Scientist: The target is a bacterial HicA family toxin from a type II toxin-antitoxin system: MTKSRKLLDRIRNNPKAVSFDDLDKALRDCGFTRRQPRGGSSHYFYTYGEQTLSVPYKRPYVREIYVKHALALIEQAMEEDV

The starting design is a 75-residue minibinder: SEEELREVKRKIVKTLRKISAVAKKIMKALDELEASESKRERKKLKKRIKELMARDEELTKEGAELMAEKERLLQ

Modelled complex:
Amino acid sequence: MTKSRKLLDRIRNNPKAVSFDDLDKALRDCGFTRRQPRGGSSHYFYTYGEQTLSVPYKRPYVREIYVKHALALIEQAMEEDV
Amino acid sequence: SEEELREVKRKIVKTLRKISAVAKKIMKALDELEASESKRERKKLKKRIKELMARDEELTKEGAELMAEKERLLQ
């Protein structure tokens, strides 16, 4: 089992306890590009092809809705490899 | 009930689609801002980005409330 799959499984199993760093790594490992707007925003943006999501930075854990949204897009990106 | 849970799940999907659409608009506006040398256009773009970020925060709050409702229904 690869490190990326192990991370994804951990995130899937407990989406309420996912740090920003773990979610960021999972997204970037799957090919998403991160961008942070200048001007003090706590939001990070991730793009992969036509898919875009927003993830607000929060400690100790990112809010669950963003984790579940990211997981759905990661699964789509992995399945749309034609 | 299963009908209530299905409705909440539908609303969550709809909210996530809205969040994604706003994020795309923010990314496009950021690209335009980085390419712009016009003081007037840069001011307009900064205002638009601020408004879009506020919309993103509203949708985020709605999504969190829907997720909490979904969890309650699954109990």
């Amino acid at each position: 089992m690869t490190k990326s799959r192990k991370l994804l499984d951990r995130i899937r199993n407990n989406p309420k306890a996912v740090s920003f760093d773990d979610l960021d790594k999972a997204l970037r490992d799957c090919g998403f590009t991160r961008r942070q707007p200048r001007g003090g925003s706590s939001h990070y943006f991730y793009t992969y092809g036509e898919q875009t999501l927003s993830v607000p930075y929060k400690r100790p854990y990112v809010r669950e809705i963003y984790v579940k949204h990211a997981l759905a897009l990661i699964e789509q990106a992995m399945e749309e490899d034609v | 009930s299963e009908e209530e849970l299905r409705e909440v799940k539908r609303k969550i999907v709809k909210t996530l689609r809205k969040i994604s659409a706003v994020a795309k608009k923010i990314m496009k506006a950021l690209d335009e801002l980085e390419a712009s040398e016009s003081k007037r256009e840069r001011k307009k773009l900064k205002k638009r980005i601020k408004e879009l970020m506020a919309r993103d925060e509203e949708l985020t709050k709605e999504g969190a409330e829907l997720m909490a409702e979904k969890e309650r229904l699954l109990q």

Where do they meet?

Colleague: The binder's two helices lie across target strands carrying R35, H43, F45 and Q51 to S54, and a target helix carrying I65, Y66 and H69. All structures and binding effects here are computed estimates, untested by experiment.

Scientist: Binder E57, in helix 2, rests against target H43. Would E57D disrupt binding?

Colleague: No, predicted binding looks undisturbed. The shorter aspartate has no lasting target contact, so that packing seems dispensable. The starting design remains the running best.

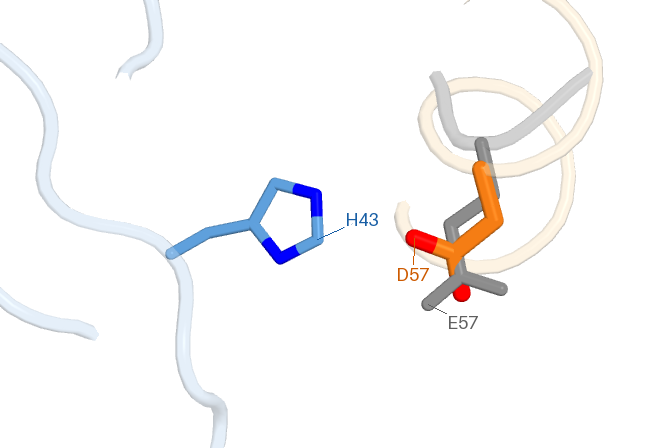
E57D beside target H43, with the old side chain gray, the new one orange and target residues blue. Here and below, any dashes link polar atoms that lie close in one sampled model; the text follows the consensus of the predictions, so the two can differ.

Scientist: Binder D31, in helix 1, forms a salt bridge with target R35. Does D31E hurt or help?

Colleague: Neither, in the model. Glutamate keeps the charge but loses the bridge, suggesting that this pairing contributes little. D31 stays.

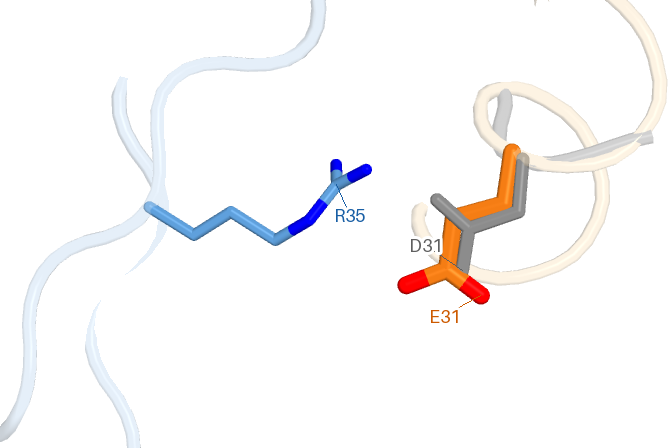
D31E near target R35, with the old binder laid onto the new pose.

Scientist: Binder K14, in helix 1, has no stable partner on the target. What does K14A do?

Colleague: Predicted binding is unchanged. Alanine makes no contact either, as expected away from the interface, and the swap is set aside.

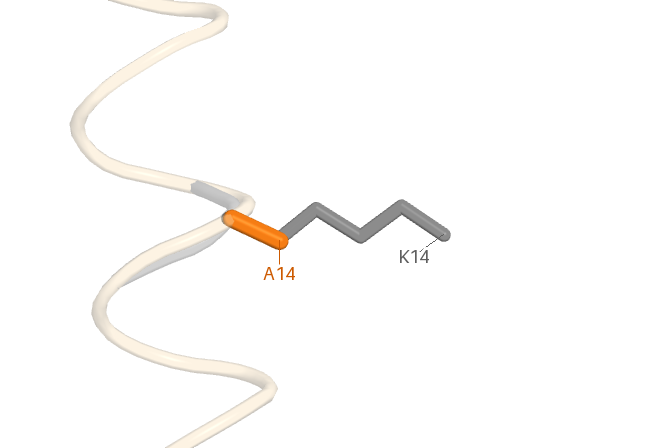
K14A with the old binder laid onto the new pose and no target residue close enough to draw.

Scientist: Binder A23, in helix 1, nestles against target F45 and T52. Would A23S disrupt binding?

Colleague: No, the prediction is about the same. Serine still touches T52 and hydrogen-bonds to its backbone but leaves F45, while binder L30 picks up target S41. A small polar residue seems an even trade, so A23 stays.

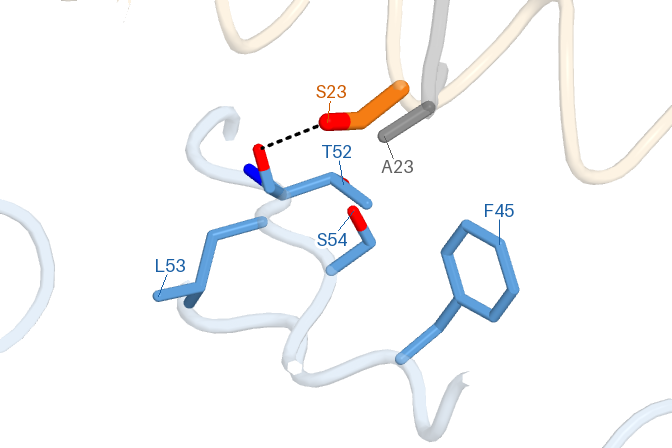
A23S among target F45, T52, L53 and S54.

Scientist: Binder T60, in helix 2, touches and hydrogen-bonds to target Y66. Say whether T60Y hurts or helps.

Colleague: It helps predicted binding, and this candidate becomes the running best. Tyrosine lies against target I65, Y66 and H69 and hydrogen-bonds to the S54 backbone. Binder M67 also reaches H69. The larger side chain probably covers surface that threonine cannot.

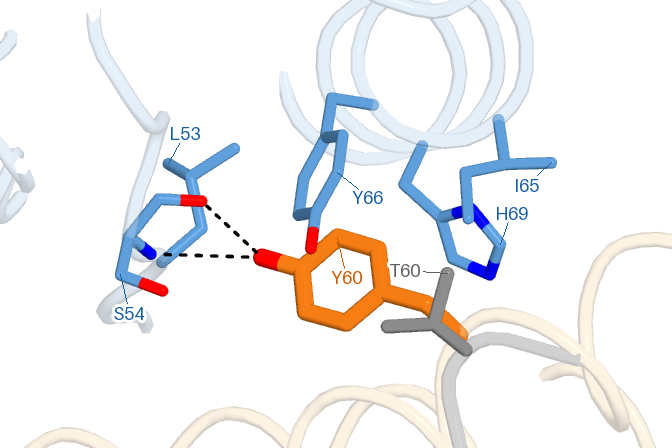
T60Y with target S54, I65, Y66 and H69, the old binder laid onto the new pose.

Scientist: Binder S20, in helix 1, touches target Q51 and T52 and hydrogen-bonds to the T52 backbone. What consequence does S20M have?

Colleague: Predicted binding becomes far weaker, so S20 stays. The candidate cannot be placed reliably, leaving its contacts unknown. Methionine may be too bulky this close to the strand, and it lacks serine's hydroxyl.

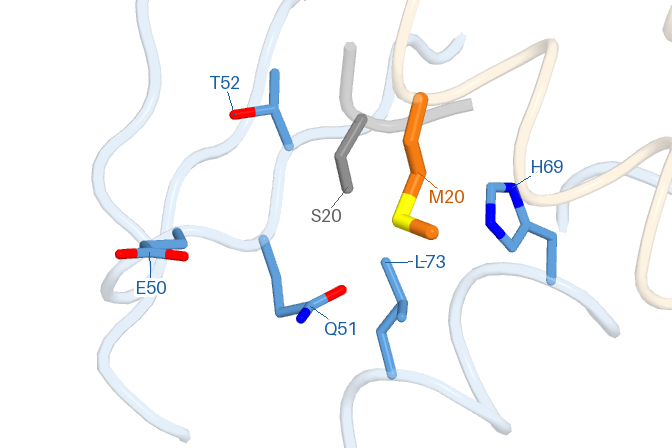
S20M with target E50, Q51, T52, H69 and L73.

Scientist: Binder M53, in helix 2, leans on target H43. Would M53N disrupt binding?

Colleague: No, modelled binding holds level, and the running best stands. Asparagine loses H43, binder L30 leaves target P37, and binder D56 loses its hydrogen bond to target S54. New contacts from binder M27, D31 and E34 to target R35, R38 and G39, respectively, may compensate.

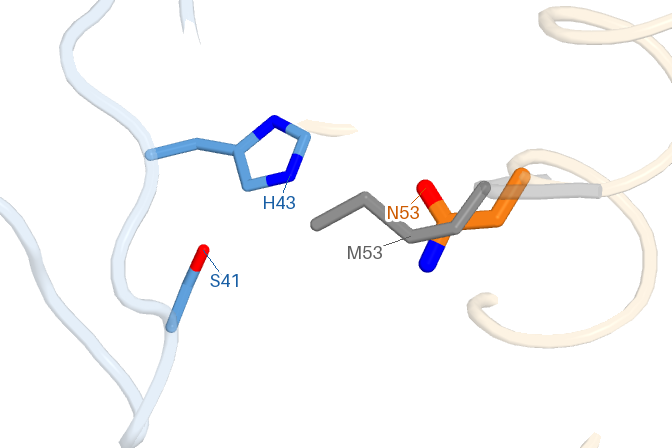
M53N near target S41 and H43.

Scientist: Take that same methionine against target H43. Does M53F hurt or help?

Colleague: It helps greatly in the prediction, and joins T60Y in the running best. Phenylalanine contacts both target H43 and F45, although binder L30 leaves F45 and binder Y60 leaves target I65. Its rigid ring plausibly fits these aromatic neighbors better than methionine or asparagine does.

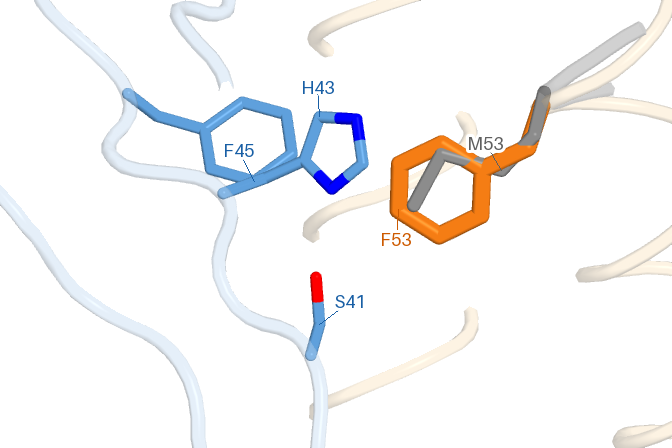
M53F with target S41, H43 and F45.

Scientist: Binder M27, in helix 1, sits against target F45. What follows from M27L?

Colleague: No real change in predicted binding, so M27 stays. Leucine keeps F45 and adds target R35 and P37. Losses may offset this: binder A23 leaves target L53, and binder E34 loses its salt bridge to target R38.

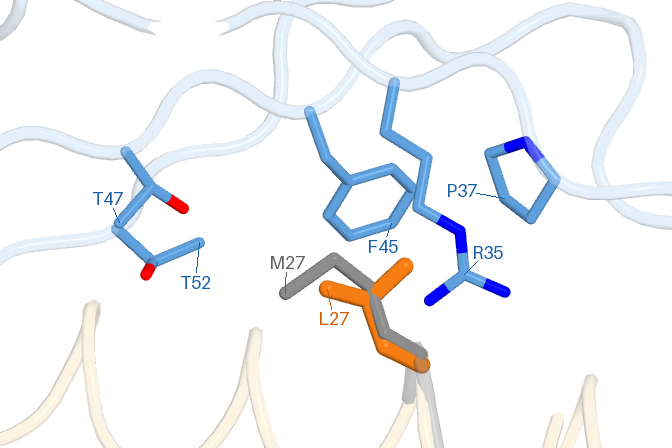
M27L with target R35, P37 and F45.

Scientist: Would M27H, replacing that methionine on target F45, disrupt binding?

Colleague: Yes, binding is predicted to weaken, and the swap is dropped. Histidine touches the same residues as leucine, so those contacts don't explain it. Binder L30, D31 and E34 find new contacts, but the salt bridges to target R35 and R38 break, and binder F53 leaves F45. A polar ring may unsettle this patch.

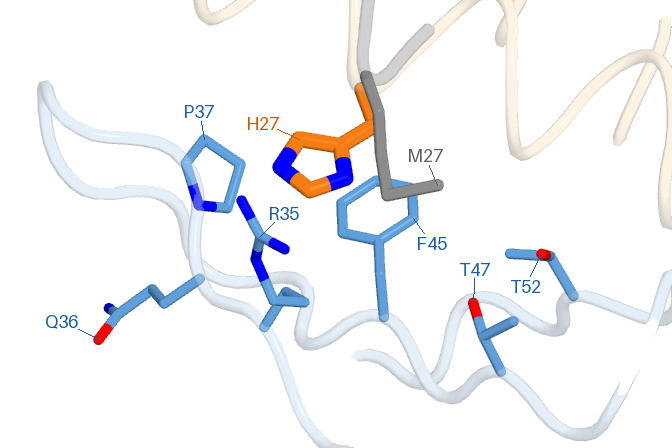
M27H with target R35, Q36, P37 and F45.

Scientist: Binder L59, in helix 2, only grazes target H69. Is L59N a help or a hindrance?

Colleague: Neither, by prediction. Asparagine has no persistent contact, while binder Y60 regains target I65. The position looks peripheral, and L59 stays.

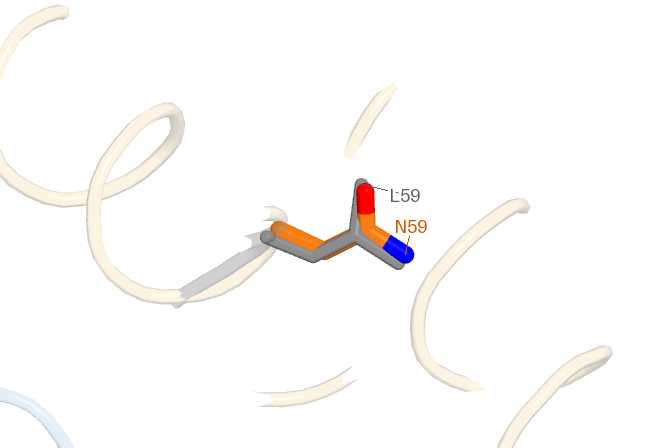
L59N, with no target residue near enough to draw.

Scientist: Binder Y60 touches target Y66 and H69 and hydrogen-bonds to the S54 backbone. What consequence does Y60I have?

Colleague: Essentially none for computed binding, so tyrosine stays. Isoleucine covers target I65, Y66 and H69 without that hydrogen bond. Helix 1 contacts shuffle, and binder K61 nears the like-charged target R63. Since isoleucine matches tyrosine, hydrophobic coverage probably matters more here than the bond.

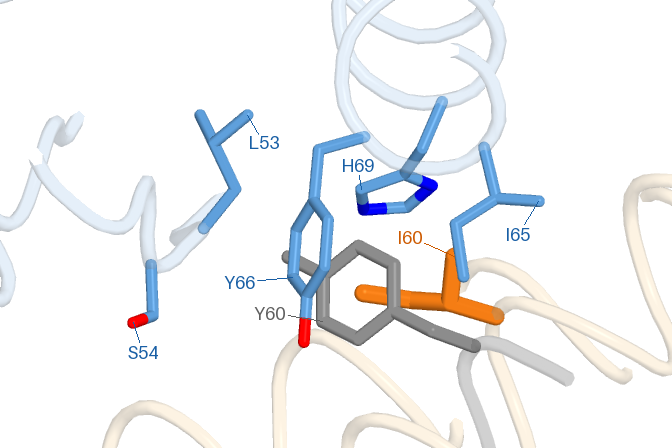
Y60I with target S54, I65, Y66 and H69.

Scientist: Binder A23 now meets target F45, T52 and L53. Would A23I disrupt binding?

Colleague: Yes, severely in the model, so alanine stays. Isoleucine adds target S54, and binder M27, L30 and D31 gain contacts. However, binder S20 loses its packing against target Q51 and T52, and binder K24 loses its hydrogen bond to the target E50 backbone. Unlike alanine or serine, isoleucine probably wedges the helix off the strand.

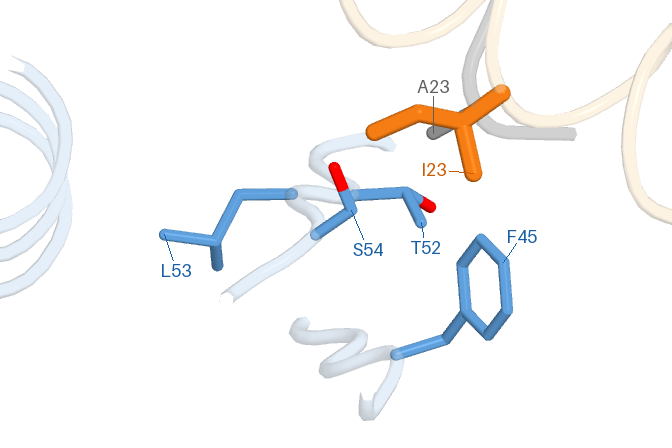
A23I among target F45, T52, L53 and S54.

Scientist: Binder S20 hydrogen-bonds to the backbone of target E50 and T52, and lies against Q51 and T52. Does S20K hurt or help?

Colleague: It hurts predicted binding badly and is discarded. Lysine only brushes those residues, binder A23 leaves target T52 and L53, and binder K24 loses its bond to the E50 backbone. As with methionine, a long side chain seems not to fit.

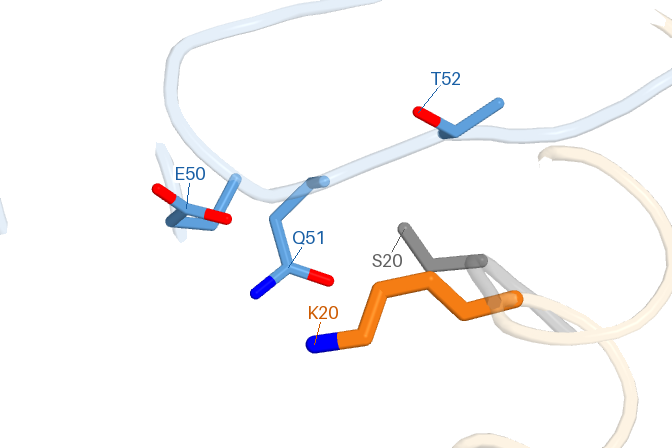
S20K beside target E50, Q51 and T52.

Scientist: Binder I19, in helix 1, skims target T52, L53 and H69. What does I19L do to binding?

Colleague: Predicted binding becomes stronger, making this candidate the running best. Leucine settles against L53 and H69, and binder Y60 gains target L53 and I65. Binder A23 loses L53, and binder D56 its hydrogen bond to target S54. Moving the branch outward likely lets the same volume fit more snugly.

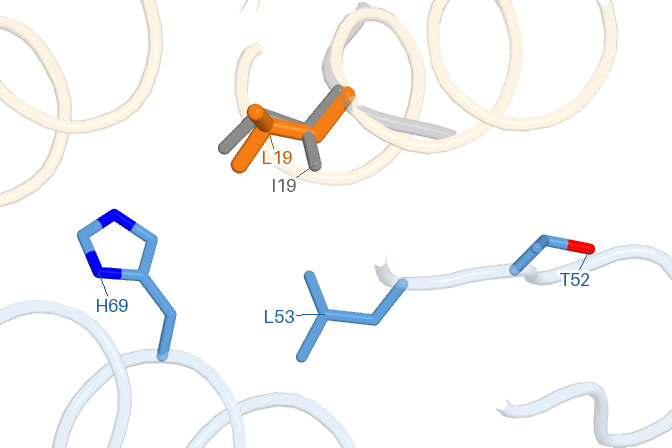
I19L with target T52, L53 and H69.

Scientist: Binder L16, in helix 1, rests on target A72. Would L16E disrupt binding?

Colleague: Yes, the predicted loss is large, so L16 stays. Glutamate touches target H69 instead, binder L19 leaves target L53, and binder S20 loses its packing against target Q51 and T52. A charge at this nonpolar contact probably shifts the neighboring stretch of helix.

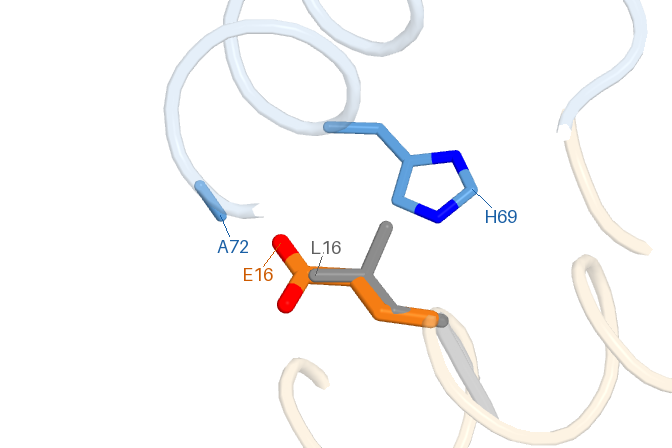
L16E with target H69 and A72, the old binder laid onto the new pose.

Scientist: Which candidate is best overall?

Colleague: The one carrying I19L, M53F and T60Y, which has a confidently modelled interface and is predicted to bind far better than the start: SEEELREVKRKIVKTLRKLSAVAKKIMKALDELEASESKRERKKLKKRIKELFARDEELYKEGAELMAEKERLLQ

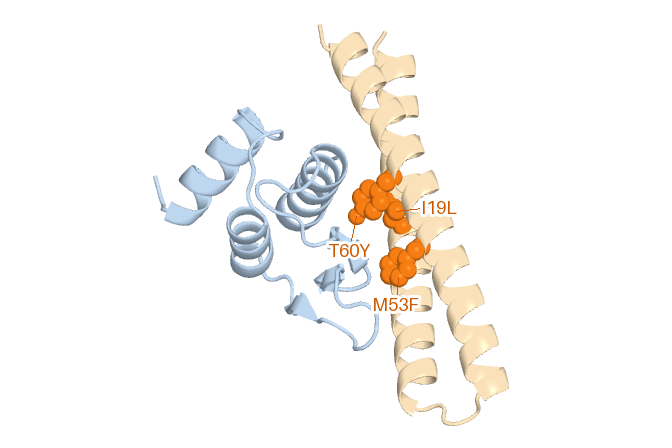
The final complex, with the target pale blue, the binder pale orange and the side chains from I19L, M53F and T60Y as orange spheres.

Scientist: So what does this target want from a binder?

Colleague: The predictions favor well-fitted hydrophobic side chains: phenylalanine at binder position 53 against target H43 and F45, tyrosine or isoleucine at 60 against target I65, Y66 and H69, and leucine at 19 against target L53 and H69. Leucine suits binder position 16, and methionine or leucine suits 27.

Beside target T52, they favor small binder residues: serine at 20 to bond with the backbone, and alanine or serine at 23. The swaps at binder positions 14, 31, 57 and 59 make little difference. The predictions argue against bulk at 20 or 23, glutamate at 16 and histidine at 27.